# A Nanobody Against a VOC Domain-Containing Protein

The target is a VOC domain-containing protein from Actinomycetes, and the binder is a nanobody. Every structure and binding effect described here was computed, and none was measured in a laboratory. Residues are numbered sequentially along each chain.

Target sequence: MSPNALWLPYQVSDVDSAVRYFTDHIGLSQVDEWRRDGEHGAVLRVADGAYLEFVSPQMGSQPETVVPLAFELSSVREVDELFIRWSPSDEDIVHRPHTYPRGHYGFELRGGPAGAHVMVWSES

Starting nanobody sequence: DVQLVESGGGSVQAGGSLRLSCAASGRKFILIFSAWFRQAPGKEREFVVAIKGSNGSTSYADSVKGRFTISVDNAKDTVYLQMNSLKPEDTAVYYCAALVRLLDTGRPYVYWGLGTQVTVSS

This is the structural model for those sequences.
Amino acid sequence: MSPNALWLPYQVSDVDSAVRYFTDHIGLSQVDEWRRDGEHGAVLRVADGAYLEFVSPQMGSQPETVVPLAFELSSVREVDELFIRWSPSDEDIVHRPHTYPRGHYGFELRGGPAGAHVMVWSES
Amino acid sequence: DVQLVESGGGSVQAGGSLRLSCAASGRKFILIFSAWFRQAPGKEREFVVAIKGSNGSTSYADSVKGRFTISVDNAKDTVYLQMNSLKPEDTAVYYCAALVRLLDTGRPYVYWGLGTQVTVSS
């Protein structure tokens, strides 16, 4: 038996900025949004059964551990083209495009929503 | 459309220098970002250097920092890679790439050159 989906909920102070980060840079689609009872939320679809959810903090909420995100692309060329389209400033680059010892190719940026690191990679 | 053509490759002995050019022609554009990548036979492609069109900020791979310098001549729509203190491990095909915004549509596109060979003998 396998789960139908994985949902990753993130608390962010600015839901619109978090959404734009992934729609502008990764090209994800927003599939839901709500504004209710002082809460703002949005859902992005990453792939079939994979979702990012951004929700504004609730009164009295506590900081949560932020999980880094790794997006798999189909090829080395797509990784390089995404890096070029992203055009990151040097200060945001944790790792430039390179081959990791285990053979995958990718790059890593800091400064994603809630401070998350974002990795983009492919099998090489 | 926009075409990128690399030139300036060739053979040189270790310690020597080469200057690669990546000249753009075709439709008019604003350069947003440009980068050089390289690939040696039997190895994966690797990043070498990038430059932002907006402010000239650069990013270099550690293996080339201090030896390679990227620059842009906007009047000629050409990106240069000055390679000094060359080592045999720099032997590769060098590819330039550019993210441009086309002036007539306002839309951004990525273009790649076909590559130029650099060979450094010991």
């Amino acid at each position: 038996m396998s789960p139908n989906a994985l949902w990753l909920p993130y608390q962010v102070s600015d839901v619109d900025s978090a959404v734009r980060y992934f729609t502008d840079h990764i090209g994800l689609s927003q599939v839901d949004e709500w504004r209710r009872d002082g809460e703002h939320g949005a859902v992005l679809r990453v792939a079939d059964g994979a979702y990012l959810e951004f929700v504004s903090p609730q009164m009295g909420s506590q900081p949560e551990t932020v999980v880094p995100l790794a997006f798999e692309l189909s090829s080395v060329r797509e990784v390089d083209e995404l890096f070029i389209r992203w055009s990151p400033s040097d200060e945001d680059i944790v790792h430039r495009p390179h081959t990791y010892p285990r053979g995958h190719y990718g790059f890593e940026l800091r400064g994603g929503p809630a401070g998350a690191h974002v990795m983009v990679w492919s099998e090489s | 459309d926009v075409q990128l053509v690399e030139s300036g490759g060739g053979s040189v002995q270790a310690g020597g220098s080469l200057r690669l050019s990546c000249a753009a022609s075709g439709r008019k554009f604003i350069l947003i970002f440009s980068a050089w990548f390289r690939q040696a036979p039997g190895k994966e492609r690797e990043f070498v250097v990038a430059i932002k069109g907006s402010n000239g900020s650069t990013s270099y791979a550690d293996s080339v920092k201090g030896r390679f310098t990227i620059s842009v001549d906007n009047a000629k729509d050409t990106v240069y890679l000055q390679m000094n203190s060359l080592k045999p491990e720099d032997t590769a095909v060098y590819y330039c790439a550019a993210l441009v915004r086309l002036l007539d549509t306002g839309r951004p596109y990525v273009y790649w050159g076909l590559g130029t060979q650099v060979t450094v003998s010991s």

## CDR3 beside the target's Arg85

Trial 1: What happens if Tyr109, in the binder's CDR3, loses its side chain through Tyr109Gly?

Result: The change is expected to hurt, so the starting design remains the best design so far. Tyr109 makes only slight contact with the target's Arg85. The glycine variant has no reliable modelled position, so its own contacts are unknown. Losing the whole side chain may matter, but so light a contact is thin support for that.

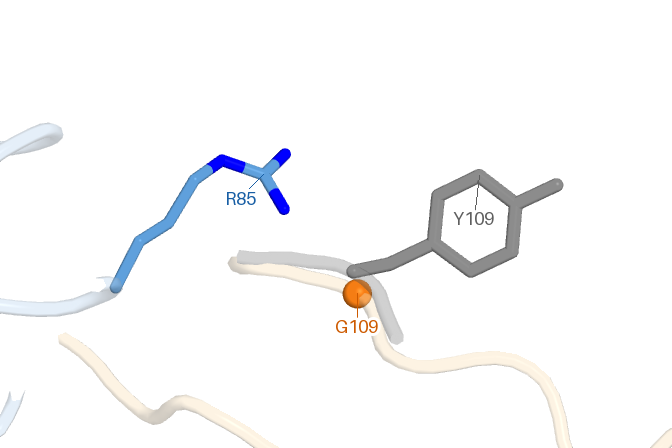
Tyr109Gly beside the target's Arg85, with the old side chain in gray, the new one in orange and the target in blue. In every panel, a dashed line is a polar contact in that particular model; the discussion ignores those that don't recur across predictions.

Trial 2: Can CDR3 take two smaller side chains at once, Leu99Val and Tyr109Asn?

Result: This pair is predicted to bind far worse and is not kept. Leu99 rests against the target's Ile84 and Arg85, while Tyr109 only grazes Arg85. The model gives no dependable placement for the variant. Valine is smaller than leucine and may fill the space by Ile84 less well, but the trial cannot separate the two changes.

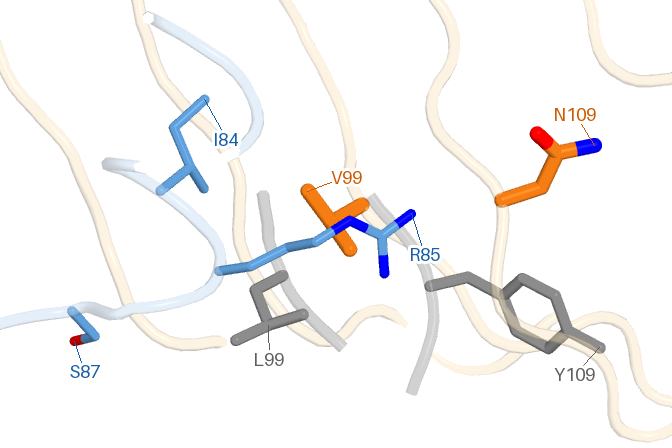
Leu99Val and Tyr109Asn, shown with the target's Ile84, Arg85 and Ser87.

## CDR2 and the core of CDR3

Trial 3: Is there room for a large aromatic side chain at Ser59, in CDR2, through Ser59Trp?

Result: The change is expected to hurt badly, and serine stays. Ser59 hydrogen-bonds with the target's Asp90 and Arg96. Where tryptophan would settle is uncertain in the model. Its bulk is probably a poor match for a spot where a small polar side chain already fits.

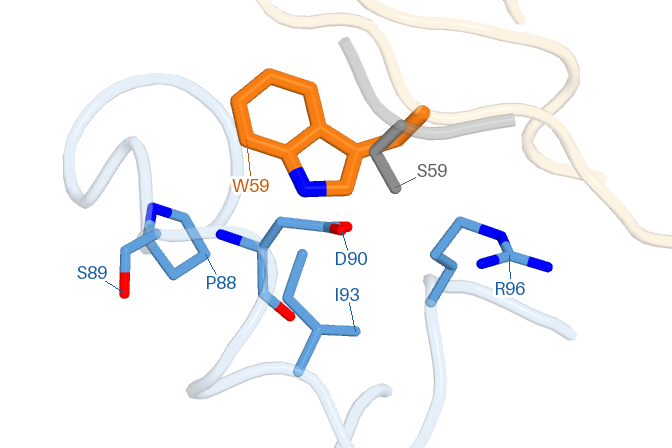
Ser59Trp near the target's Pro88, Ser89, Asp90, Ile93 and Arg96.

Trial 4: What if CDR3 takes both Leu99Phe and Val110Pro?

Result: Predicted binding is far worse, so neither change is carried forward. Leu99 and Val110 both lean on the target's Ile84 and Arg85. No trustworthy arrangement emerges for the variant. Phenylalanine is larger than leucine and proline is more rigid than valine, so either could disturb the fit; the pair does not show which.

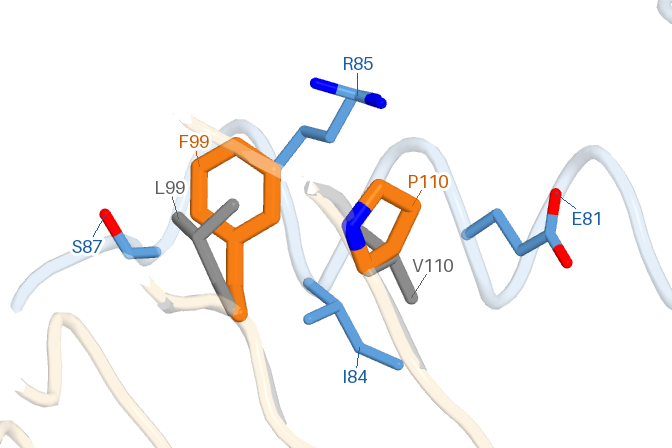
Leu99Phe and Val110Pro laid onto the earlier design's pose, with the target's Glu81, Ile84, Arg85 and Ser87.

Trial 5: Does a small polar side chain help in CDR2, through Gly53Ser?

Result: This variant is predicted to bind far better, and Gly53Ser joins the best design so far. Position 53 has no lasting contact with the target before or after. Nearby, Lys52 now rests on the target's Ser87, Asn55 hydrogen-bonds with Ser89, and Ser57 touches Ser89. In exchange, Phe37 loses Pro97, Ser59 loses its hydrogen bond with Arg96, and Trp112 loses Arg77. The benefit may come through the rest of CDR2, but this mix of gains and losses does not fully explain its size.

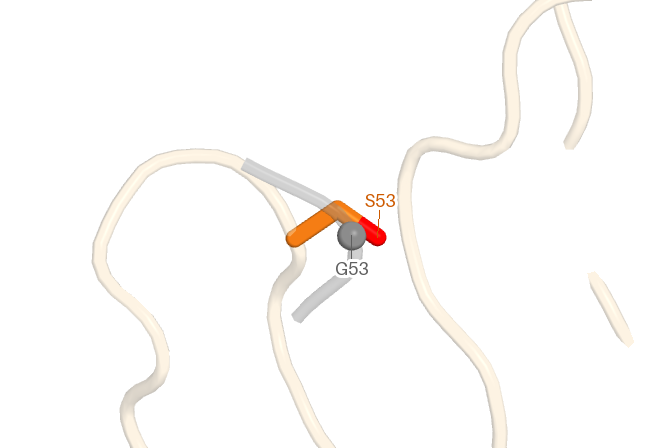
Gly53Ser in CDR2, where no target residue is close enough to be drawn.

## Leu99 and its surroundings

Trial 6: Can position 99 in CDR3 carry a positive charge, through Leu99Arg?

Result: The change is expected to do serious harm, and leucine is retained. Leu99 sits against the target's Ile84 and Arg85. The model cannot settle the arginine variant into a clear position. A likely reason is charge: arginine would bring a second positive group close to Arg85.

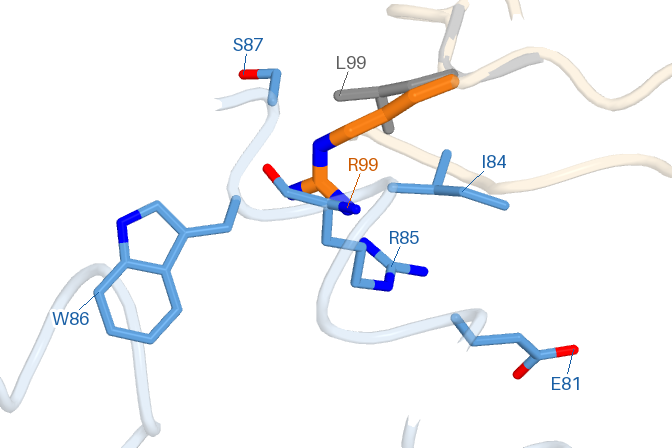
Leu99Arg laid onto the earlier design's pose, with the target's Glu81, Ile84, Arg85, Trp86 and Ser87.

Trial 7: What if Ile32Pro, in CDR1, is paired with Leu99Ile in CDR3?

Result: The pair is predicted to bind far worse, leaving the best design so far unchanged. Ile32 has only a glancing contact with the target's Ser87, while Leu99 covers Ile84 and Arg85. The variant's contacts cannot be read with confidence. Leucine and isoleucine are similar in size and greasiness, so the rigid proline is one suspect, but the trial does not isolate it.

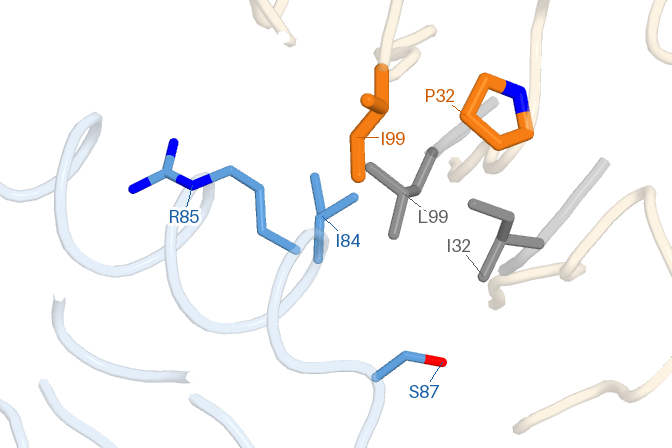
Ile32Pro and Leu99Ile, with the target's Ile84, Arg85 and Ser87.

## Where CDR1 meets CDR3 over Ile84

Trial 8: What follows when Phe33Thr trims CDR1 while Val110Ile enlarges CDR3?

Result: Together these changes are expected to help, and both are carried forward. Phe33 covers the target's Phe83, Ile84, Ser87 and Pro88; Thr33 keeps only Ile84. Ile110 holds Val110's contacts with Ile84 and Arg85 and adds Glu81. Elsewhere, Ala35 gains Ile84, Phe37 gains Pro97 and Arg45 gains Val76, while Lys52 loses its contacts with Ser87 and Asn55 its hydrogen bond with Ser89. The smaller threonine may let neighboring side chains sit closer to Ile84, though credit belongs to the pair.

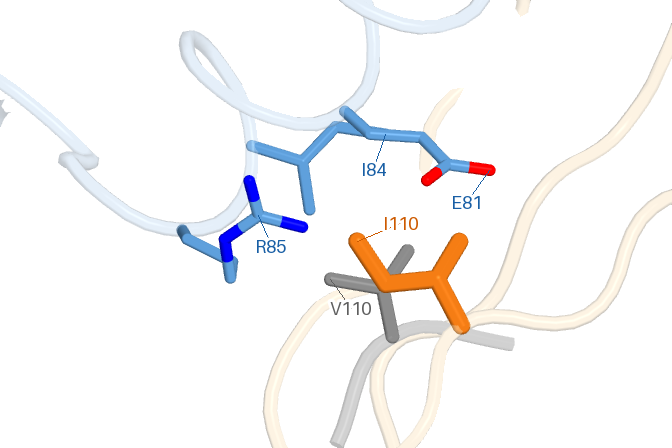
Val110Ile beside the target's Glu81, Ile84 and Arg85.

Trial 9: Can both positions go larger, with Thr33Leu in CDR1 and Ile110Tyr in CDR3?

Result: Predicted binding drops sharply, and the changes are set aside. Leu33 still touches the target's Ile84, as Thr33 does. Tyr110 keeps Glu81 and Ile84, and its side chain hydrogen-bonds with Arg85 and with the backbone of Glu81. These contacts look good on paper and do not explain the loss. The added bulk may carry a cost they do not show.

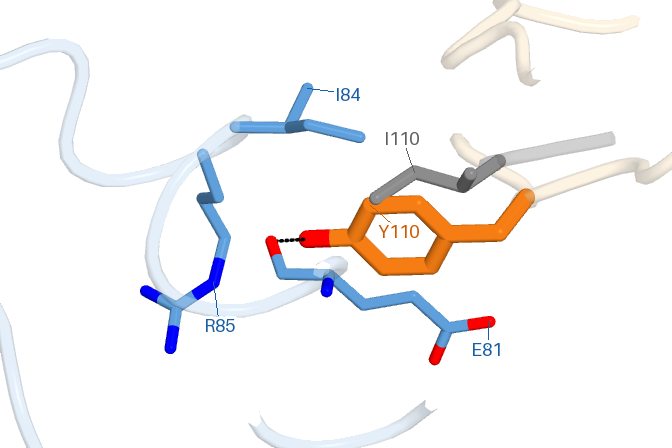
Ile110Tyr beside the target's Glu81, Ile84 and Arg85.

Trial 10: What if Thr33Leu is instead combined with Ala97Val, at the start of CDR3?

Result: This combination is also expected to hurt severely, so Thr33 and Ala97 stay. Leu33 now only skims the target's Ile84 and Ser87. Val97 presses on Ile84, which Ala97 merely brushes, but Ala35 and Ile110 both lose Ile84, and Glu46 loses His98. The larger side chains may be crowding their neighbors off Ile84.

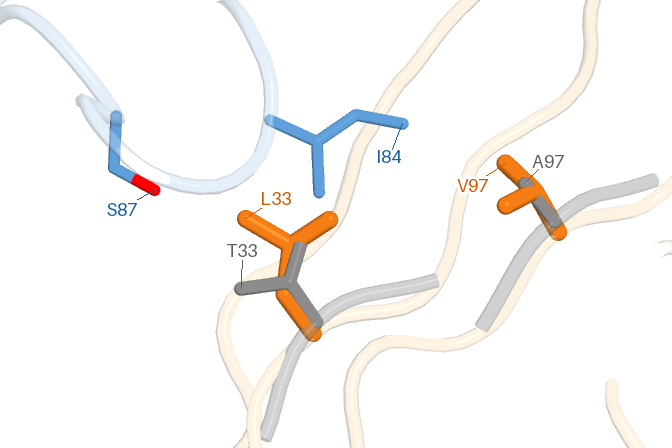
Thr33Leu and Ala97Val, with the target's Ile84 and Ser87.

Trial 11: Do Ala35Leu, in CDR1, and Ile110Asn, in CDR3, suit the same patch?

Result: The variant is predicted to bind far worse, and the best design so far is kept. Ala35 touches the target's Ile84, and Ile110 covers Glu81, Ile84 and Arg85. What replaces those contacts is unclear, because the modelled pose is unreliable. Polar asparagine is probably a weaker partner for greasy Ile84, and leucine may be too large at 35, but the two effects cannot be separated.

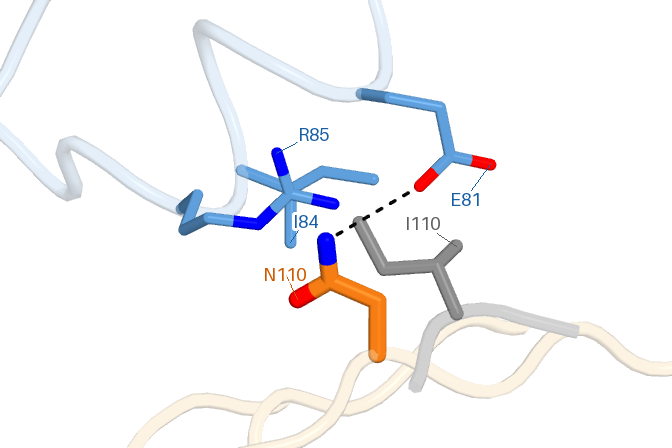
Ile110Asn beside the target's Glu81, Ile84 and Arg85.

## Charge and shape along CDR3

Trial 12: What do two charged side chains do late in CDR3, through Pro108Asp and Tyr109Lys?

Result: The pair is predicted to bind better, and both changes enter the best design so far. Neither Pro108 nor Tyr109 has a lasting contact in the preceding design; Asp108 and Lys109 each lightly touch the target's Arg85. Asp108 may help by placing a negative charge near that positive residue. Lys109 has the same charge as Arg85, so its share in the gain is unclear.

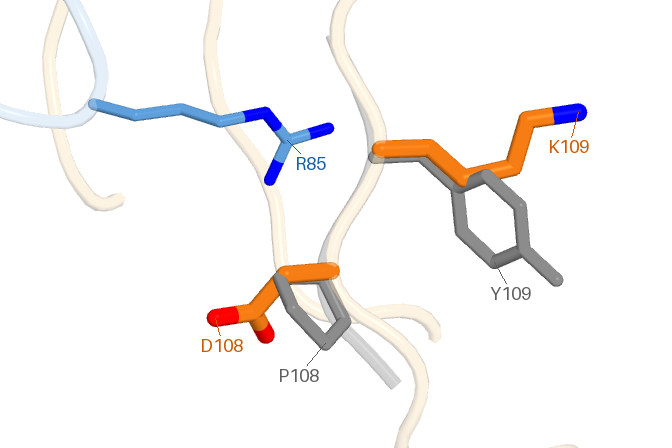
Pro108Asp and Tyr109Lys near the target's Arg85.

Trial 13: Can position 99 accept a rigid residue, through Leu99Pro?

Result: A large loss is expected, and Leu99 stays. It lies on the target's Ile84 and Arg85, whereas the proline variant has no well-defined place in the model. Proline's stiffness may not suit this part of the loop, though no contacts are available to confirm that.

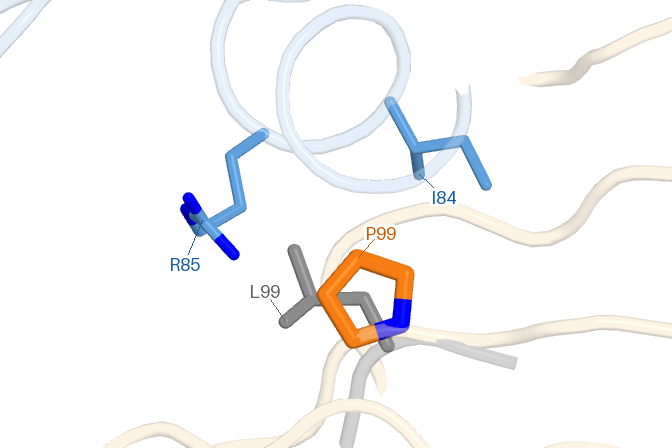
Leu99Pro beside the target's Ile84 and Arg85.

Trial 14: What if Lys52Gln, in CDR2, comes with Ile110Glu in CDR3?

Result: Together they are predicted to bind far worse, and neither is adopted. Lys52 hydrogen-bonds with the target's Ser87, and Ile110 covers Glu81, Ile84 and Arg85. The variant's pose is too uncertain to show what remains. Glutamate would put a negative charge near Glu81 and against greasy Ile84, a plausible problem, but Lys52Gln may contribute too.

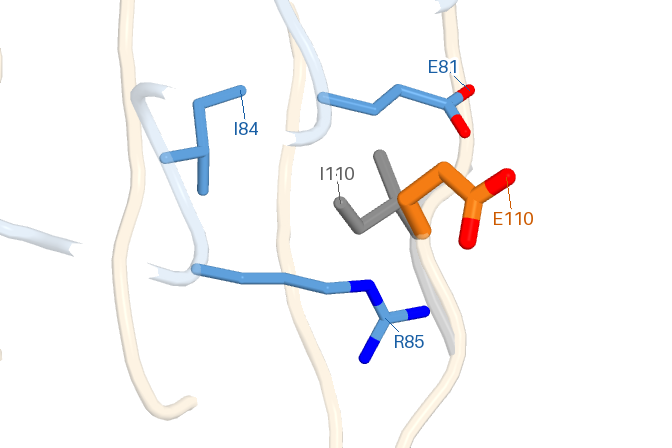
Ile110Glu laid onto the earlier design's pose, with the target's Glu81, Ile84 and Arg85.

## CDR2 and CDR3 revisited

Trial 15: Can the design do without two of its contacting side chains, through Ser59Gly and Leu99Asn?

Result: Little change is expected, and the best design so far stands. Ser59's hydrogen bonds with the target's Asp90 and Arg96 shrink to faint contact at Gly59. Asn99 only lightly meets Ile84, where Leu99 covers both Ile84 and Arg85. The weaker contacts do not explain the level outcome; one change may offset the other.

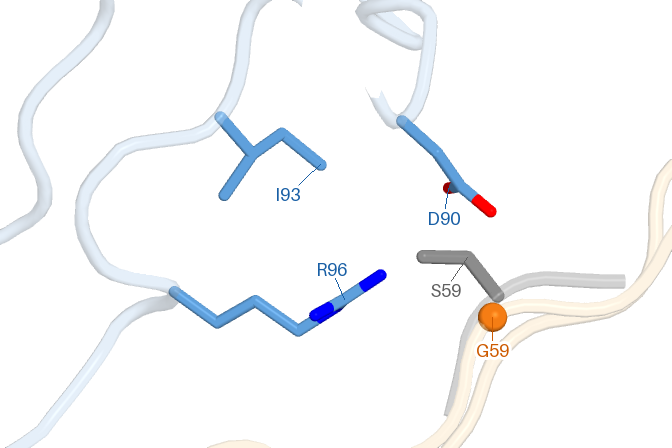
Ser59Gly near the target's Asp90, Ile93 and Arg96.

Trial 16: How does an aromatic ring fare at position 99 by itself, through Leu99Phe?

Result: Alone, this change is predicted to bind worse, so leucine remains. Phe99 still rests on the target's Ile84 and Arg85, and Trp112 gains Ile84. The contacts therefore do not account for the loss. The larger ring may simply fit less comfortably.

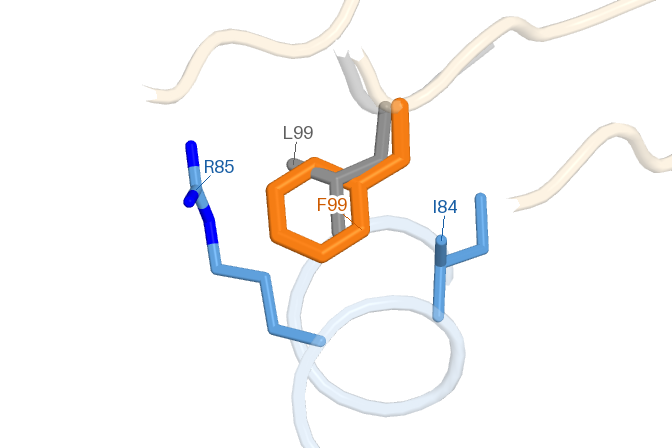
Leu99Phe beside the target's Ile84 and Arg85.

Trial 17: What if Leu99Phe is joined by a second large ring, Ala97Trp?

Result: The pair is expected to hurt badly and is not carried forward. Ala97 lightly touches the target's Ile84, next to Leu99's contacts with Ile84 and Arg85. The model finds no settled position for the variant. Two much bulkier side chains probably overfill this space.

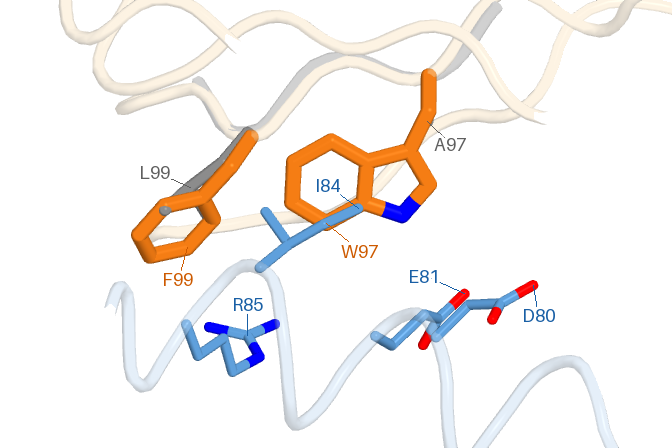
Ala97Trp and Leu99Phe laid onto the earlier design's pose, with the target's Asp80, Glu81, Ile84 and Arg85.

Trial 18: Do Ser57Ala, in CDR2, and Lys109Ser, in CDR3, alter the balance?

Result: No clear difference is predicted, so Ser57 and Lys109 are kept. Position 57 has no lasting target contact with either residue, and position 109 only lightly touches the target's Arg85 with either. Such slight involvement fits the flat outcome.

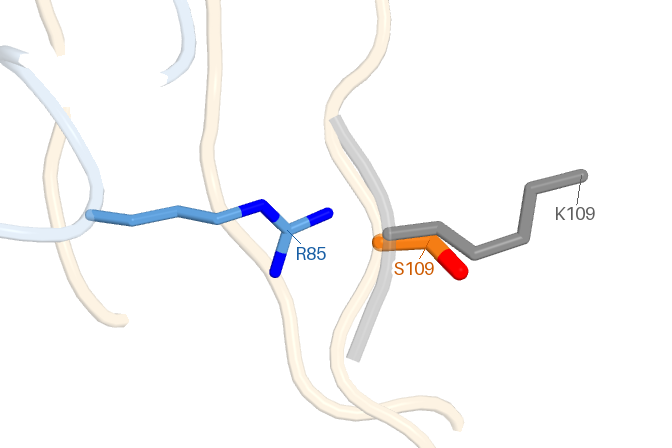
Lys109Ser near the target's Arg85.

## The finished interface

The overall best is the design from trial 12, carrying Phe33Thr, Gly53Ser, Pro108Asp, Tyr109Lys and Val110Ile. It is predicted to bind far better than the starting nanobody.

Final nanobody sequence: DVQLVESGGGSVQAGGSLRLSCAASGRKFILITSAWFRQAPGKEREFVVAIKSSNGSTSYADSVKGRFTISVDNAKDTVYLQMNSLKPEDTAVYYCAALVRLLDTGRDKIYWGLGTQVTVSS

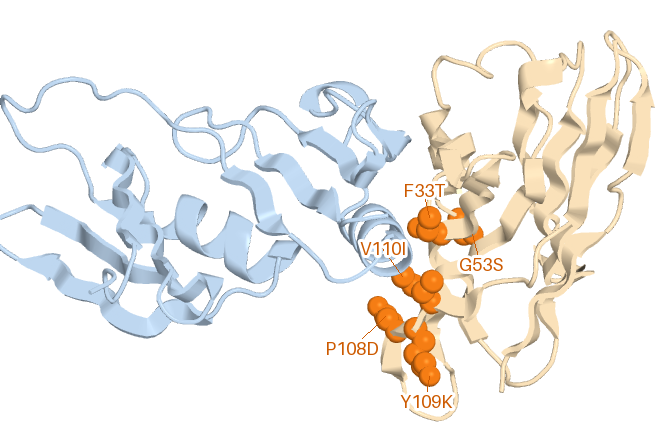
The whole final complex, with the target in pale blue, the binder in pale orange and the side chains that differ from the start as orange spheres.

## What this target wants from a binder

The predictions favor a compact, greasy center around the target's Ile84. Binder position 110 does best with a mid-sized greasy side chain: isoleucine is in the final design, while proline, tyrosine, asparagine and glutamate all appear in variants that fare far worse, each alongside another change. At 33, threonine is favored over leucine, again only in combinations. Small alanines at 35 and 97 are the safer choice, since every variant enlarging them does poorly.

At 99, leucine is the best-supported choice. Arginine and proline are each predicted to be very harmful alone, and phenylalanine less so. Asparagine, paired with Ser59Gly, breaks even, so greasiness there may not be essential. At 59, a small side chain is favored over tryptophan; serine offers hydrogen bonds with the target's Asp90 and Arg96, though glycine is tolerated in that same pair.

Around this center, the binder's framework supplies much of the modelled interface. Phe37, Phe47 and Trp112 provide broad aromatic contact, and Arg45 forms a salt bridge with the target's Asp80. No trial changes these residues, so keeping them is prudent rather than proven.

At the edges, serine at 53 is strongly favored despite touching nothing on the target. Aspartate at 108 is a reasonable match for the target's positive Arg85, though it was tried only together with Lys109. What the predictions most advise against is extra bulk packed around Ile84, and a positive charge at position 99 beside Arg85.